The starting design was a 120-residue nanobody that sat with all three CDRs against its target, a NifB/NifX family molybdenum-iron cluster-binding protein. The structures and the effect of each sequence change were all computed, not measured.

Target: MALRVMKIALPETGGIVSGPGEAEMVRIYETEPSISIIEQYENPALTAPSARGIWMLRSALDRGASTIIVSGIGSHAFEFLEGKGDLYIAAGMGIEEAVENFKSGKLPKLDHPNHQSDHSHNNEQ

Starting nanobody: QVQLQESGGGLVQPGGSLRLSCAASGLTVSFFGWSWYRQAPGKERELVATTLSGIDYTQYADSVKGRFTISRDNAKNTVSLQMNSLKPEDTAVYYCNLFTVRGSRGYSYWGQGTQVTVSS

With each chain numbered sequentially rather than by an antibody scheme, the binder's F31, L52, F99 and V101 gathered around W55, on a target helix. In CDR2, I55 lay against target I54 and F80, while T50 and Y57 hydrogen-bonded to the target loop running from A48 to A51. Framework Y37 met that loop at P49, and S104 in CDR3 reached target Y41 and R63. Each step was made on the best design so far, the template.

With L52A engineered into CDR2, the target was predicted to find the binder an essentially unchanged partner. The leucine had packed against target I54 and W55, whereas the alanine met P44 and W55 in a different pose. Because the binder had moved, the tie did not show that leucine was dispensable in the original arrangement. The template kept L52.

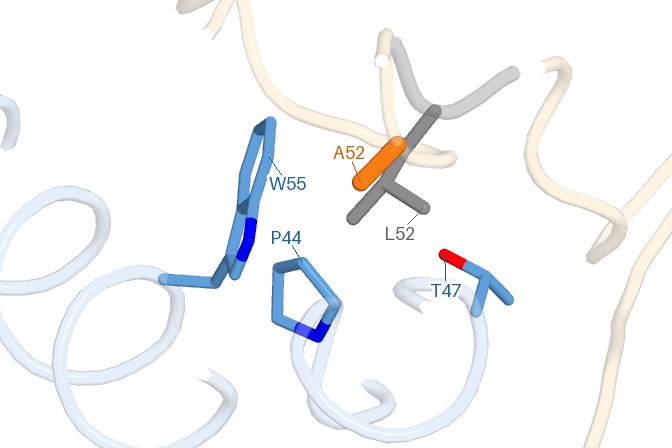
L52A near target P44, T47 and W55, with the old binder laid onto the new pose; the old side chain is gray, the new one orange and the target's residues blue. Dashes in these pictures mark polar contacts in a single prediction; the discussion ignores those that don't recur across predictions.

Grafting G106Y onto the template greatly loosened its predicted grip. This CDR3 glycine had only grazed target P44 and T47, and with tyrosine there was no reliable pose to inspect. A large aromatic ring may have been more than the loop could accommodate.

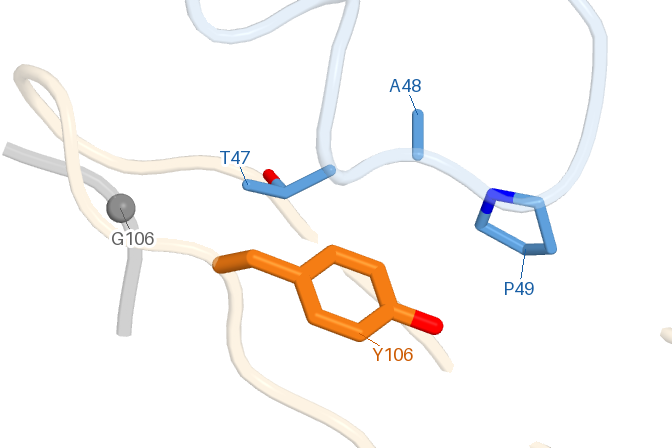
G106Y beside target T47, A48 and P49.

In the I55L mutant, predicted binding was more or less preserved. The CDR2 isoleucine had touched target I54 and F80; leucine kept F80 and reached E79 instead, while binder L52 and Y57 also came off I54. Either aliphatic shape seemed to serve beside the F80 ring, and I55 stayed.

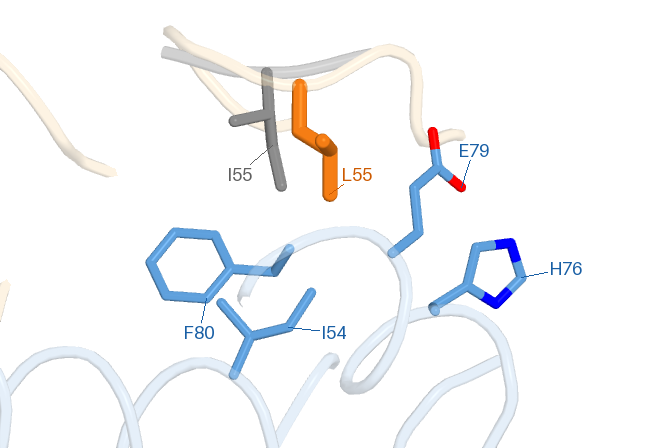
I55L among target I54, H76, E79 and F80.

The G33I variant probably bound far worse, by the prediction. The CDR1 glycine had made only glancing contact with target W55, and the isoleucine variant could not be placed with confidence. A β-branched, wholly nonpolar side chain may have been awkward so near the polar groups of the target loop.

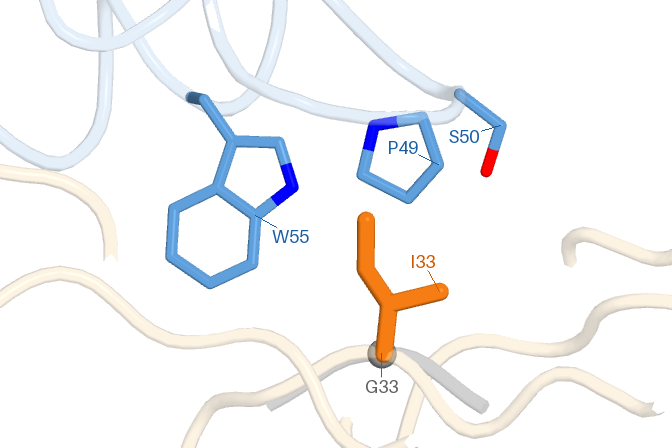
G33I facing target P49, S50 and W55.

The G106P variant was predicted to bind more strongly than the template. Where glycine had brushed past, proline packed against target P44, although binder Y57 lost its contact with I54. Unlike tyrosine, proline offered a compact nonpolar surface, and it may also have steadied CDR3 by restricting the backbone. G106P entered the template.

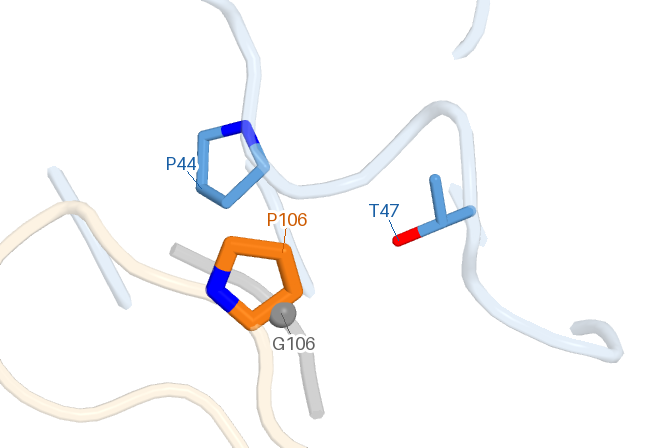
G106P next to target P44 and T47.

Once L52W was introduced, the target was expected to find the binder a much looser partner. Leucine had fitted against target I54 and W55, but tryptophan yielded no dependable pose. Since alanine had been tolerated, the likeliest reading was that this position could give up volume more easily than take on an indole. L52 remained.

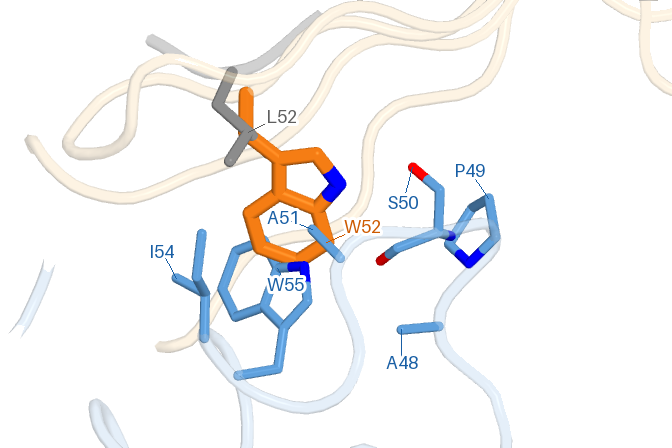
L52W, with the variant laid onto the earlier pose, among target A48, P49, S50, A51, I54 and W55.

Putting F31L into CDR1 improved the modelled grip on the target. Phenylalanine had contacted target I54, W55, R58 and F80. Leucine let go of I54 but held the others, and binder V101 gained packing against target S59. The smaller side chain perhaps let neighbouring loops settle better on the helix, so that fit mattered more than reach. F31L was carried forward.

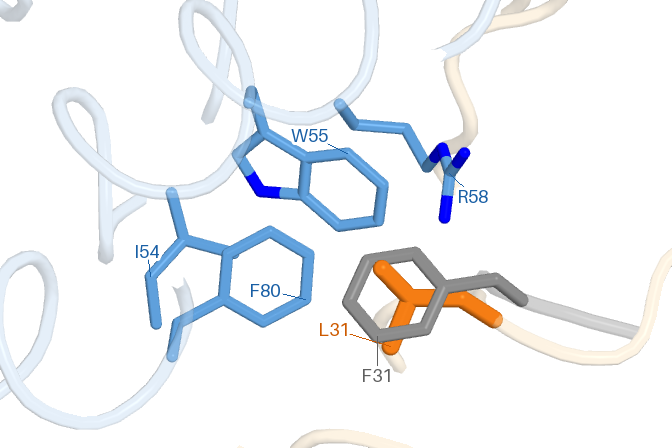
F31L against target I54, W55, R58 and F80.

For the CDR3 mutant F99Y+G103Y, computed binding was sharply diminished. Y99 kept the phenylalanine's packing on target T47, A48, P49 and W55 and added a hydrogen bond to the P44 backbone. At 103, the glycine's backbone hydrogen bond to target D62 disappeared, and tyrosine merely skimmed D62 and R63. Binder S104 gained a hydrogen bond to R63, but V101 left S59 and P106 left P44. The new bonds apparently did not offset these losses, though neither replacement could be blamed individually. Both were dropped.

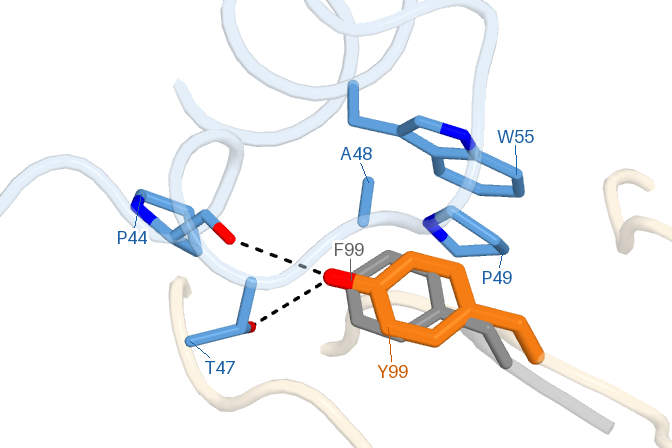
The F99Y replacement with target P44, T47, A48, P49 and W55.

The T50Q+S104M variant was likely, on the modelling, to bind far worse. In CDR2, T50 had hydrogen-bonded to target S50, and in CDR3, S104 had rested against target Y41 and R63. The variant had no trustworthy pose. Both replacements put a longer side chain where a short hydroxyl-bearing one had fitted, so crowding was plausible at either site.

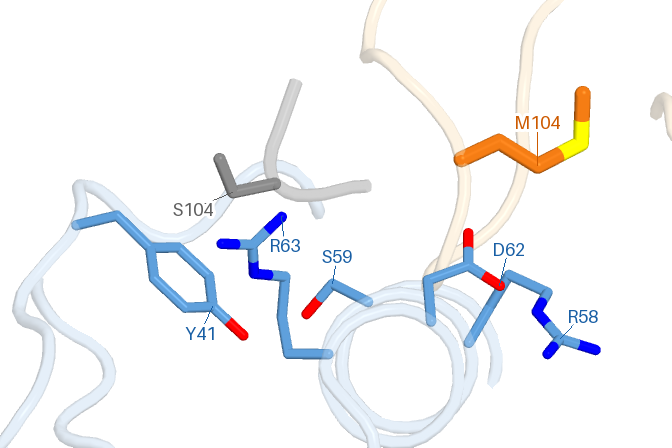
S104M, with the variant laid onto the earlier pose, near target Y41, R58, S59, D62 and R63.

V101K was computed to bind much less strongly than the template. The CDR3 valine had nestled against target P44, W55 and S59. With lysine the binder took a different pose, in which residue 101 made a backbone-to-backbone hydrogen bond with target L46 instead. A long, charged side chain presumably suited the valine's largely nonpolar niche poorly.

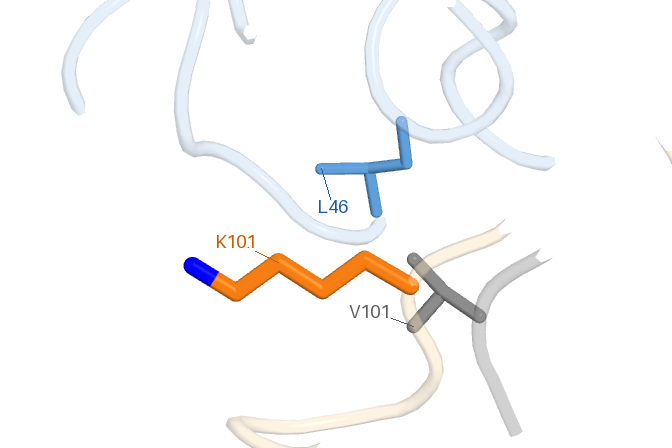
V101K and target L46, with the old binder laid onto the new pose.

With Y57P built into CDR2, the target was predicted to find a far looser partner. Tyrosine had packed on target S50, A51 and H76 and hydrogen-bonded to the A51 backbone; with proline, no convincing pose emerged. Proline lacked both the aromatic ring and the hydroxyl, and it might also have distorted the binder's backbone.

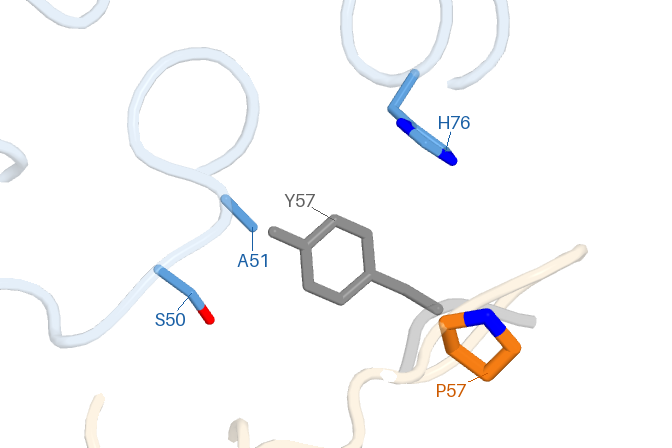
Y57P, with the variant laid onto the earlier pose, beside target S50, A51 and H76.

Adding I55V+F99W to the template substantially weakened its predicted hold. V55 still touched target F80, as isoleucine had, but W99 retained only P49 and W55, losing T47 and A48. The pose shifted: binder V101 picked up target A48, and S104 formed hydrogen bonds involving the backbone with E42 and T47. Meanwhile binder L31 lost target F80, L52 lost W55, and T50 lost its hydrogen bond to S50. The larger ring could have displaced the binder, but the pairing left that unproven. Neither replacement was kept.

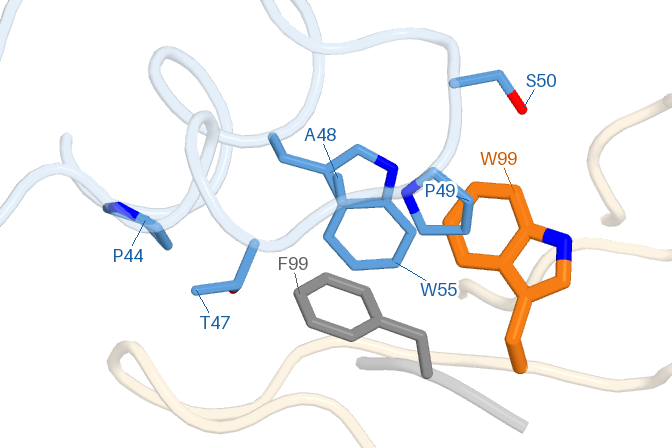
The F99W replacement among target P44, T47, A48, P49, S50 and W55.

In mutant V101F, predicted binding was greatly reduced. Phenylalanine still packed on target P44 and W55 but lost S59, and as the pose shifted, binder L52 came off W55, Y57 off S50 and F99 off T47. Nonpolar character was evidently not enough here; the ring seemed too large to seat without disturbing its neighbours.

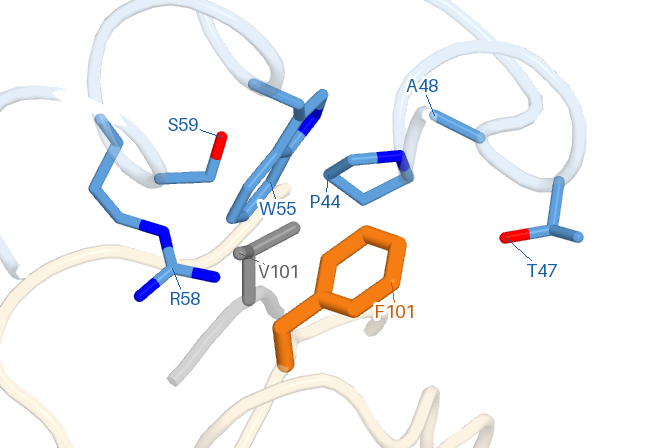
V101F with target P44, T47, A48, W55, R58 and S59.

The G33E+R105L variant probably bound better, according to the prediction. Where glycine had scarcely reached target W55, E33 packed on P49, S50 and W55 and hydrogen-bonded to W55 and to both the side chain and backbone of S50. In CDR3, L105 only grazed target P44, as arginine had. Binder T50 gave up its hydrogen bond to S50 while Y57 gained one, and S104 bonded to target R63.

The contacts pointed to the glutamate, although neither replacement was tested alone. Set against isoleucine, it suggested that position 33 had room for a flexible side chain able to accept hydrogen bonds. Both replacements joined the template.

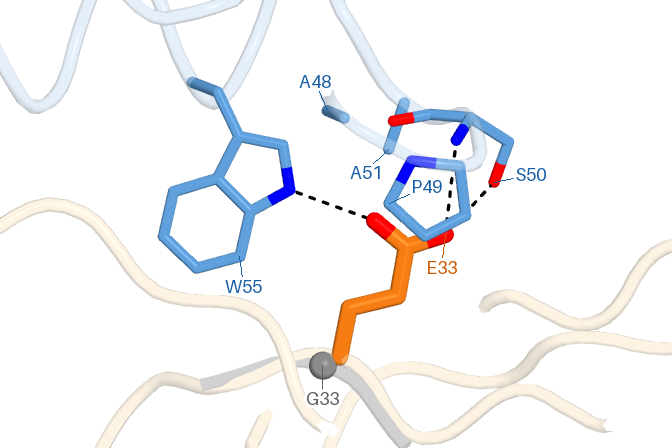
The G33E replacement facing target A48, P49, S50, A51 and W55.

V101H was expected to bind far less strongly than this template. Histidine kept the valine's contacts with target P44, W55 and S59, but binder S104 lost its packing on Y41 and its hydrogen bonds to R63 and the S59 backbone. As with lysine and phenylalanine, a larger residue seemed to unseat the binder, here by disturbing the nearby stretch of CDR3. Valine stayed.

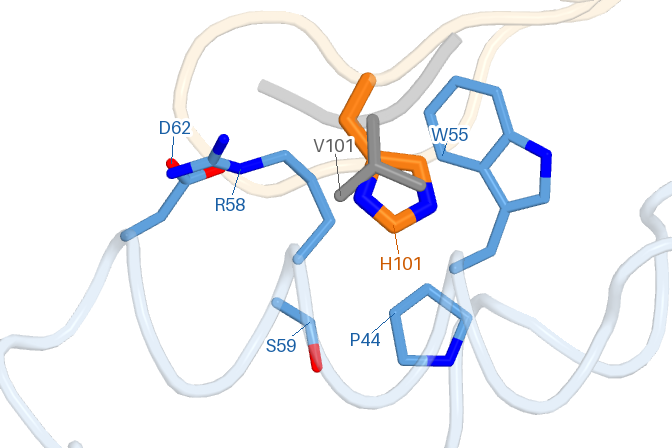
V101H among target P44, W55, R58, S59 and D62.

The best design overall carried F31L+G33E+R105L+G106P. It was predicted to bind far better than the starting nanobody, with a confidently modelled interface.

Final nanobody: QVQLQESGGGLVQPGGSLRLSCAASGLTVSLFEWSWYRQAPGKERELVATTLSGIDYTQYADSVKGRFTISRDNAKNTVSLQMNSLKPEDTAVYYCNLFTVRGSLPYSYWGQGTQVTVSS

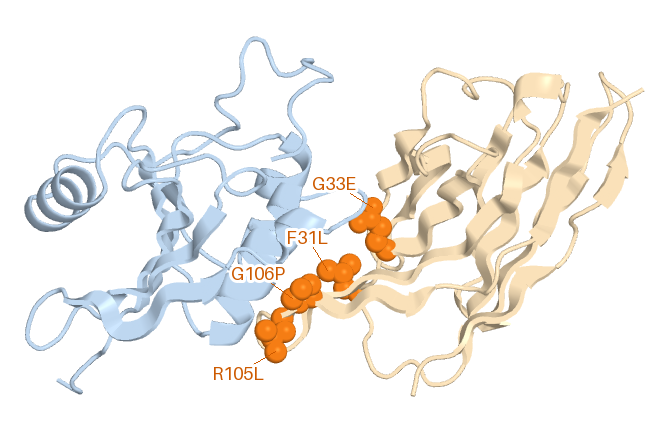
The whole final complex, with the target pale blue, the binder pale orange and the side chains that differ from the start as orange spheres.

What the predictions favored against this target was close-fitting nonpolar packing around its W55: leucine at binder 31, leucine retained at 52, phenylalanine at 99 and, most clearly, a small valine at 101. Isoleucine or leucine at 55 covered target F80, and a compact proline at 106 met target P44. The target loop from P49 to A51 took both packing and hydrogen bonds, supplied by tyrosine at 57 and glutamate at 33, the latter seen only alongside R105L. A short serine at 104 kept contact with target Y41, S59 and R63.

The predictions disfavored large aromatics at 52 and 106, isoleucine at 33, proline at 57 and every larger residue tried at 101. Enlarging 50, 99, 103 or 104 also fared badly, though only within paired replacements. Added bulk seemed worthwhile only where it found complementary partners without pulling the other loops off the target.